Tuning a nanobody against the Pam3 plug gp18 domain

The target is the cyanophage baseplate Pam3 plug gp18 domain-containing protein from Enterobacterales.

Target sequence: MMATLYRLAVSSDPYQTMKVTVGDTKYQLSLRYNPVPTGGQWLVDITDAGISKALISGYALVCGVPVLKRTRLPFWLYLYDSSGNALNPFGGSDMGSRCILYLMDRSDDSD

Starting nanobody, numbered sequentially along the chain: EVQLLESGGGEVQPGGSLRLSCAASGFTISGSLMSWYRQAPGKQREWVSTIIFRDFKYYAESVKGRFTISRDNAKNTLYLQMSSLRAEDTAVYYCAKRDILYYNSGRPPRDYWGQGTLVTVKP

Folding the sequences together gives this model.
């Protein structure tokens, strides 16, 4: 009925990975910071860890916008600005501090 | 200390409307998973609605189209706007907060409850 919400342990490291299991599938989430655009840009890559298959590459992480919600994945991501102003992470330093990354497990919502 | 205080209940005619409020203290409502539940006399408590973040709202099928969950972050207050009320909506309505845990924390999330506010829909 209602999806499960988790907080992901992220940091300001410009490249970081984590594994999550949703349903029966293990995924690798890779976060990377691209400093080239004005103000910088955080991106997420999703891999099926069991078969090492890239599923999503270079999807933008912006505050206040559901990330991956319109995909077939059994989860989506939400980057939350704890100041309440929906401000993206400045450079890399706000990831994991002012900006909190959530995972919404929706494996129970899909049939 | 987390505290939730419901208000706005009362008696109403069928087809009428009420707005319930839940004043929250000890935490910031905008960063929390907030829900409304209800318990009719002699029945188990049932889920009514949930709001996550600013925009994501979920409803029980029995109230979909008639109830609207919302919140005011400046007032740290959760709302339930009820319309087209029916006799079966008579219940004590509860505001609830659920902790959001880190992935792999190994413990179940804790729920926090208000004391409830009574809604009576007269025949």
């Amino acid at each position: 009925m209602m999806a499960t919400l988790y907080r992901l342990a992220v940091s300001s490291d410009p490249y970081q990975t984590m594994k999550v299991t949703v349903g029966d599938t293990k995924y690798q989430l890779s976060l990377r910071y691209n400093p080239v655009p004005t103000g910088g840009q955080w991106l997420v890559d999703i891999t099926d860890a069991g078969i090492s298959k890239a599923l999503i590459s270079g999807y933008a992480l912006v505050c206040g916008v559901p990330v991956l919600k319109r995909t077939r994945l059994p989860f989506w991501l939400y980057l939350y600005d704890s100041s309440g102003n929906a401000l993206n992470p400045f450079g890399g330093s706000d990831m994991g501090s002012r900006c909190i990354l959530y995972l919404m497990d929706r494996s129970d919502d899909s049939d | 200390e987390v505290q939730l205080l419901e208000s706005g209940g009362g008696e109403v005619q069928p087809g009428g409307s009420l707005r319930l409020s839940c004043a929250a203290s000890g935490f910031t409502i905008s960063g929390s998973l907030m829900s409304w539940y209800r318990q009719a006399p002699g029945k188990q408590r049932e889920w009514v609605s949930t709001i996550i973040f600013r925009d994501f709202k979920y409803y029980a099928e029995s109230v979909k189209g008639r109830f609207t969950i919302s919140r005011d972050n400046a007032k740290n207050t959760l709302y339930l706007q009820m319309s087209s009320l029916r006799a079966e909506d008579t219940a004590v309505y509860y505001c609830a907060k659920r902790d959001i845990l880190y992935y792999n924390s190994g413990r179940p999330p804790r729920d926090y409850w208000g004391q409830g506010t009574l809604v009576t829909v007269k025949p």

Every structure here is predicted, and every outcome is computed from those models rather than measured.

What happens when the binder's CDR1 takes L33Y+S35F?

Prediction: The pair is helpful. Binder L33 rests against target M2, and Y33 keeps that contact while reaching target A3 and hydrogen bonding to its backbone. Binder S35 has no stable partner, whereas F35 also meets target M2. The larger rings probably cover the target's N-terminus more fully, though neither can be credited alone. This variant becomes the parent, the design on which substitutions are made and judged.

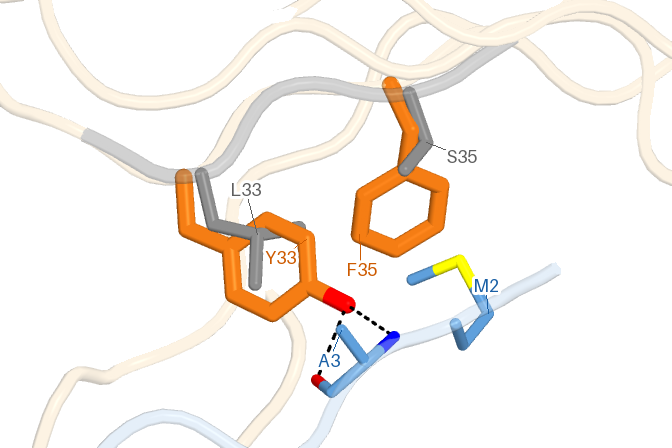
L33Y+S35F beside target M2 and A3, with old side chains in gray, new ones in orange and target residues in blue. In every panel, a dashed line is a polar contact in that particular model; the text goes by what most predictions agree on, which may be fewer bonds.

How does the parent respond to T50Y+F53Y in CDR2?

Prediction: These substitutions are very harmful and are dropped. In the parent, binder T50 grazes target M1 and M2, while F53 sits among target L5, W76, Y78, Y102 and M104. The variant cannot be placed reliably, so its contacts are unknown. Crowding at position 50 or a hydroxyl forced into a hydrophobic patch at 53 could be responsible.

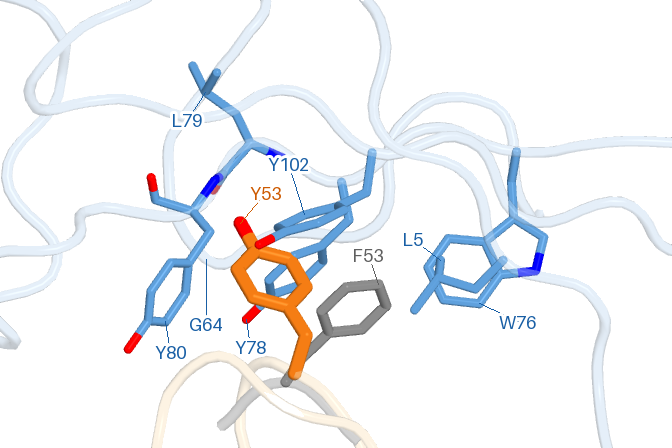
F53Y laid onto the parent's pose, near target L5, W76, Y78, Y80 and Y102.

What does F56E+R98F do?

Prediction: It is severely harmful, and the parent stands. Binder F56 in CDR2 lies against target P66, W76 and Y78, and binder R98 in CDR3 brushes target M2. No dependable binding geometry emerges for the variant. A carboxylate would plausibly suit that cluster of rings poorly, but the lost arginine may matter too.

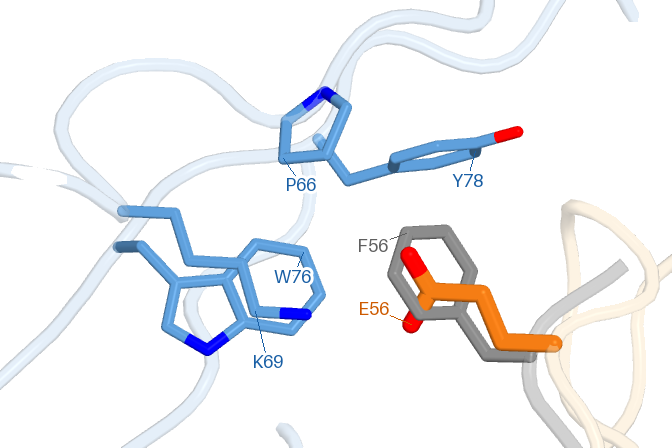
F56E laid onto the parent's pose, beside target P66, K69, W76 and Y78.

And what of F56Y+R98V, at the same positions?

Prediction: This combination is harmful and is set aside. Binder Y56 meets the same target residues as F56, and V98 settles against target M2. Elsewhere, binder Y33 trades target M2 for L5 and M104, while binder W113 gains target M2 and binder W47 loses target M1. These mixed changes do not clearly explain the decline.

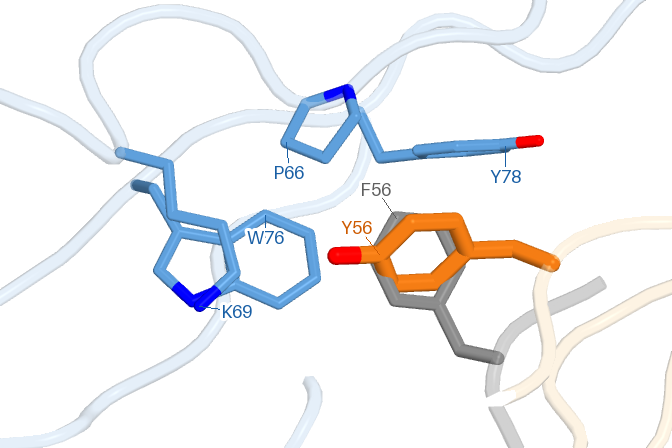
F56Y next to target P66, K69, W76 and Y78.

How do the smaller side chains of F35L+Y102S fare?

Prediction: Together they are harmful, so neither is kept. Binder L35 only skims target M2, which F35 contacts fully. In CDR3, binder S102 retains the hydrogen bond to target R7 but gives up the tyrosine's packing along R7, L8 and A9. Reduced packing is a possible cause, although binder Y103 picks up target L8, and neither ring is shown to be necessary.

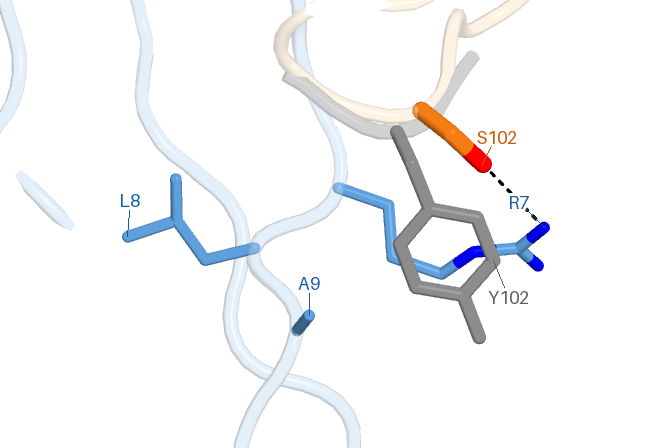
Binder Y102S alongside target R7, L8 and A9.

What follows from F56L alone?

Prediction: The substitution is helpful and joins the parent. Where binder F56 spans target P66, W76 and Y78, L56 holds only Y78 in this model. Other contacts adjust: binder F53 gains target Y80, binder Y33 moves from target M2 to L5 and M104, and binder Y102 loses target L8. A compact hydrophobic side chain may let the surrounding interface seat better, even while touching less itself.

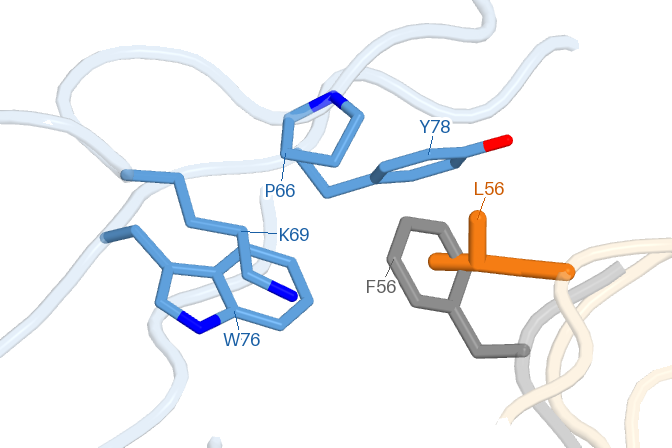
F56L with target P66, K69, W76 and Y78.

What is the effect of I52Y+Y58L in CDR2?

Prediction: This variant is helpful and takes over as parent. Binder I52 is only just within reach of target W76 and M104, but Y52 fits against A3, L5 and M104 and hydrogen bonds to the A3 backbone. Binder Y33 shifts its own hydrogen bond to the backbone of target L5. Binder L58 gives up the tyrosine's bond to target K69 and makes only glancing contacts. Better filling at 52 may outweigh that loss, but the substitutions are not separated.

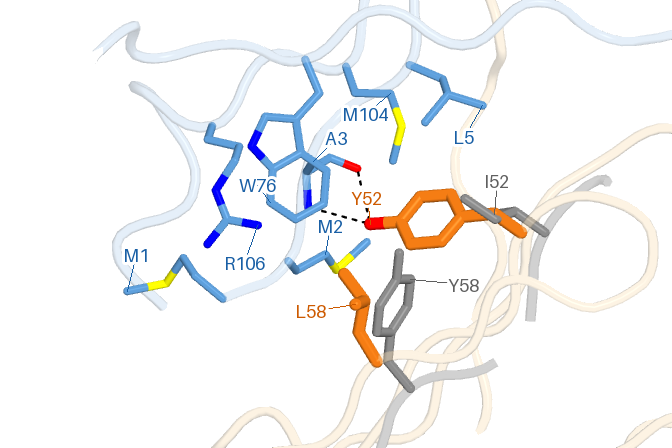
I52Y+Y58L among target M1, A3, L5, W76, M104 and R106.

Where does Y33L+R98S lead?

Prediction: It is strongly harmful and goes no further. In the parent, binder Y33 contacts target M2 and L5 and bonds to the L5 backbone, while binder R98 leans on target M2 and hydrogen bonds to T4. The variant's placement is too uncertain to interpret. Leucine has no hydroxyl and serine lacks arginine's reach, so both holds on the target's N-terminal segment may weaken at once.

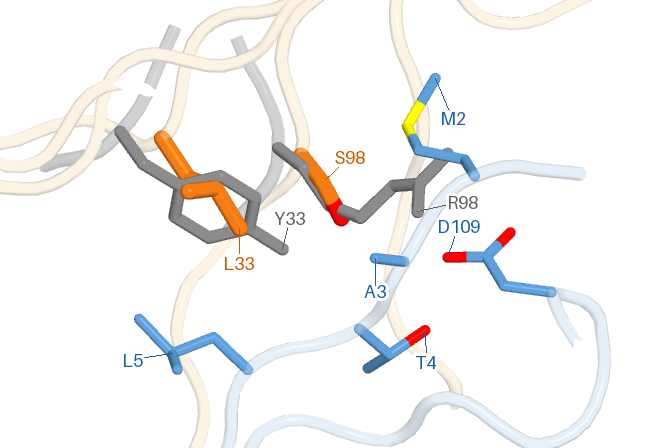
Y33L+R98S near target M2, A3, T4, L5 and D109.

What does the positive charge of L56K bring?

Prediction: Lysine is harmful here, and leucine stays. In the current parent, binder L56 touches target P66 and M104, but K56 finds no lasting partner. The binder shifts position, with its Y33 and W47 leaving target M2 and its Y33 losing the bond to target L5. This single substitution suggests that the site prefers a nonpolar side chain.

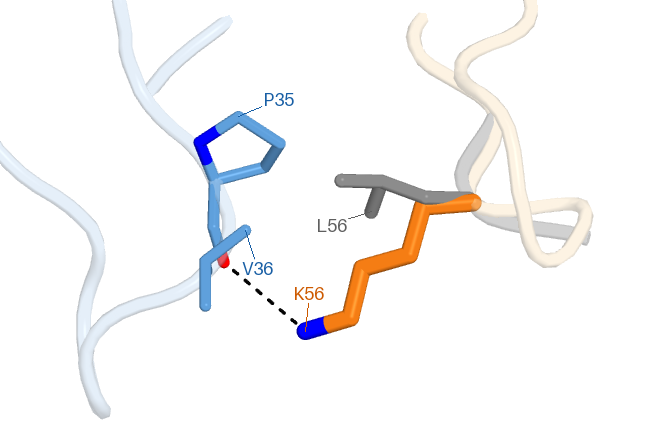
L56K with the parent laid onto the variant's pose, near target P35 and V36.

How does L56M+L58D compare with the parent?

Prediction: The pair is harmful and is not adopted. Binder M56 spreads across target P66, K69, W76 and Y78, and D58 replaces leucine's faint contacts with a salt bridge to target K69. Binder Y37 gains hydrogen bonds to the backbone of target M1 and M2, but binder W47 loses its packing on both. That loss, or the cost of stripping water from charged groups, may offset the attractive new contacts.

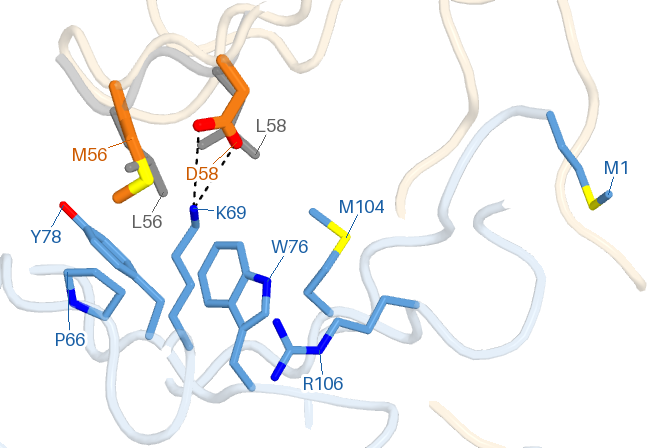
L56M+L58D amid target P66, K69, W76, Y78 and M104.

What comes of the single substitution R98Q?

Prediction: It is harmful, so the parent keeps arginine. Binder R98 lies along target M2 and hydrogen bonds to T4, whereas Q98 only brushes the stretch from M2 to L5. Nearby, binder Y33 takes over the bond to target A3 from binder Y52 and loses its bond to target L5. Glutamine is shorter and uncharged, and it probably cannot reproduce arginine's mix of packing and hydrogen bonding.

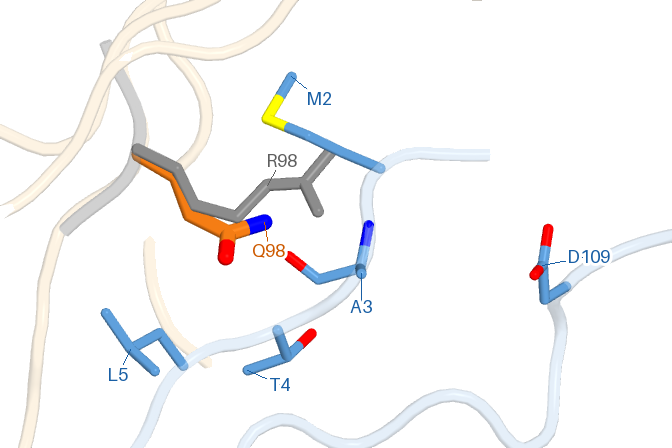
R98Q beside target M2, A3, T4, L5 and D109.

What happens with Y52I+L101I+Y102D?

Prediction: The trio is helpful, and all of it carries forward. Binder L101 in CDR3 already pairs its backbone with target R7. I101 extends the pairing to target L5 and adds side-chain contact with T4 and Y6. Meanwhile, binder I52 and D102 give up their tyrosines' hydrogen bonds and keep only light contacts, and binder Y33 bonds to target A3 again. Beta-branched isoleucine favors an extended backbone, so better strand pairing is a reasonable explanation, though no variant isolates it.

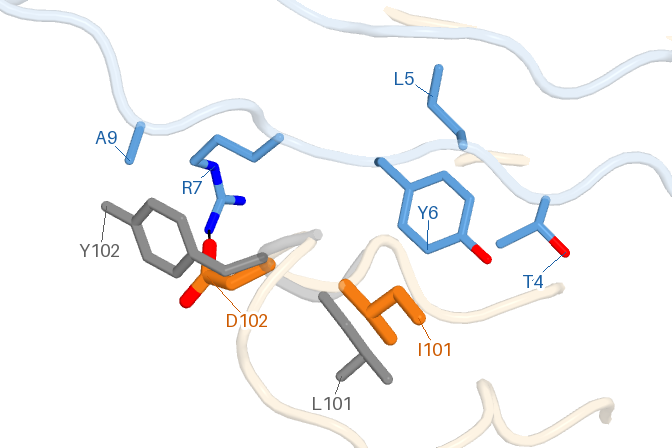
Binder L101I+Y102D along target T4, L5, Y6, R7 and A9.

How does the new parent take R54G+I100P?

Prediction: These changes are harmful and are discarded. Binder R54 in CDR2 hydrogen bonds to the backbone of target G84, a link that G54 loses. In CDR3, P100 touches target L5 and Y102 just as I100 does. The missing bond may be the cause, but glycine and proline also alter backbone flexibility in ways that contacts do not reveal.

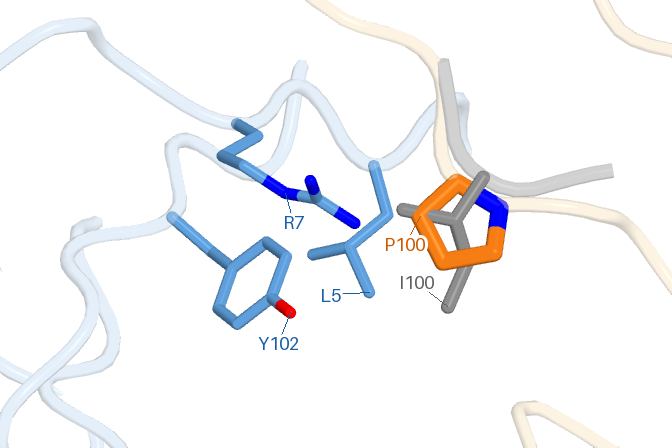
I100P near target L5, R7 and Y102.

What about I100W+Y103E, both in CDR3?

Prediction: This variant is harmful, leaving the parent unchanged. Binder W100 keeps target L5 and Y102 and adds R7. Binder E103 preserves the backbone pairing with target R7 and contact with L8, but loses the tyrosine's contacts with Y6 and V20 and its hydrogen bond to the T21 backbone. Those losses seem a likely cause, although tryptophan's bulk could contribute.

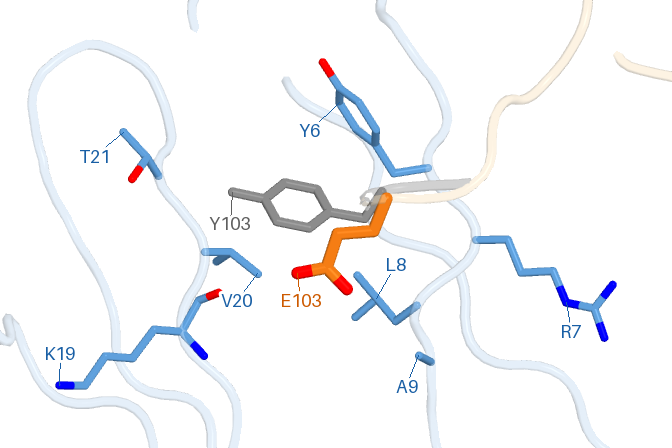
Y103E with target Y6, R7, L8, V20 and T21.

What results from F53A+Y103T?

Prediction: The combination is harmful and is not retained. Binder F53 reaches target L5, Y78, Y80 and Y102, of which A53 keeps only Y80. Binder T103, like E103, holds target R7 and L8 but lets go of Y6, V20 and T21. Both substitutions remove aromatic packing, and gains by binder I52, D55 and L58 apparently do not compensate.

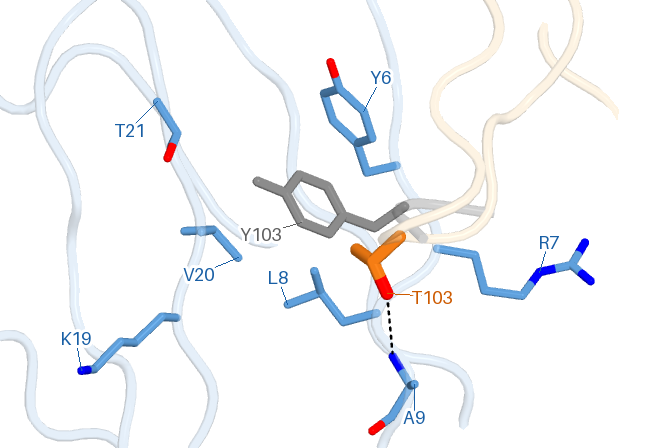
Y103T facing target Y6, R7, L8, V20 and T21.

What is the outcome of F35S+R110K?

Prediction: The pair is harmless, ranking about level with the parent, which stays in place. Binder S35 has little of phenylalanine's contact with target M2, and neither residue at binder position 110 engages the target steadily. Binder Y33 gains contact with target M2, which may make up for the missing ring.

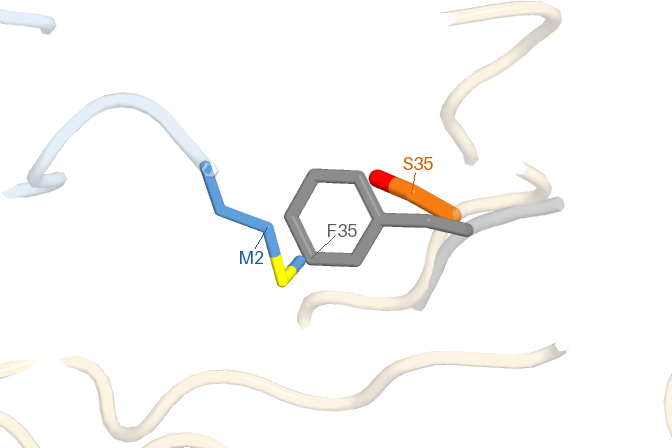
F35S next to target M2.

How does Y33W+D111T turn out?

Prediction: It is harmless but brings no clear gain, so the parent is retained. Binder W33 loses the tyrosine's hydrogen bond to target A3, yet still covers A3, L5 and M104 and adds T4. In CDR3, T111 meets target M2 more fully than D111 does, and binder R98 moves a hydrogen bond from the backbone of target M2 to that of A3. The gains and losses appear to balance.

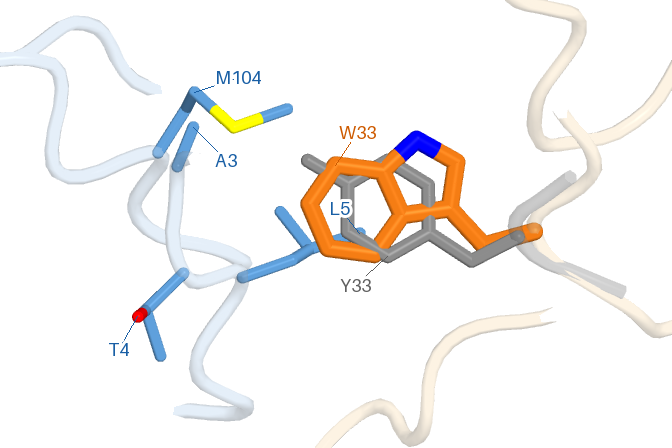
Y33W against target A3, T4, L5 and M104.

The best design overall is the Y52I+L101I+Y102D variant, which is predicted to bind far better than the start. With position 52 back to isoleucine, its net substitutions are L33Y+S35F+F56L+Y58L+L101I+Y102D.

Final sequence: EVQLLESGGGEVQPGGSLRLSCAASGFTISGSYMFWYRQAPGKQREWVSTIIFRDLKLYAESVKGRFTISRDNAKNTLYLQMSSLRAEDTAVYYCAKRDIIDYNSGRPPRDYWGQGTLVTVKP

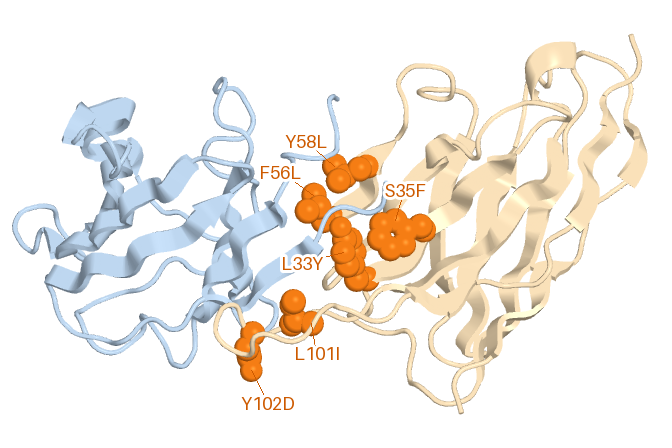
The whole final complex, with the target in pale blue, the binder in pale orange and side chains that differ from the start as orange spheres.

For this target, the predictions favor a CDR3 that pairs backbone to backbone with the strand containing L5 and R7. In the best design, binder I101 and Y103 make that pairing, with hydrophobic I100 alongside and the Y103 side chain reaching target Y6, L8, V20 and T21. Binder position 102 need not be aromatic in that setting.

Around the target's N-terminus, the models prefer a large aromatic residue at binder position 33 and arginine at 98, while the ring at 35 appears dispensable in the final context. On the patch around target Y78, they favor phenylalanine at binder position 53 and leucine at 56, with binder R54 bonding to target G84.

The predictions argue against charge at binder position 56 and against replacing its R98, the warnings backed by single substitutions. Paired substitutions also discourage shrinking binder Y33, F53 or Y103, and show that an added salt bridge or a bigger side chain does not guarantee better predicted binding.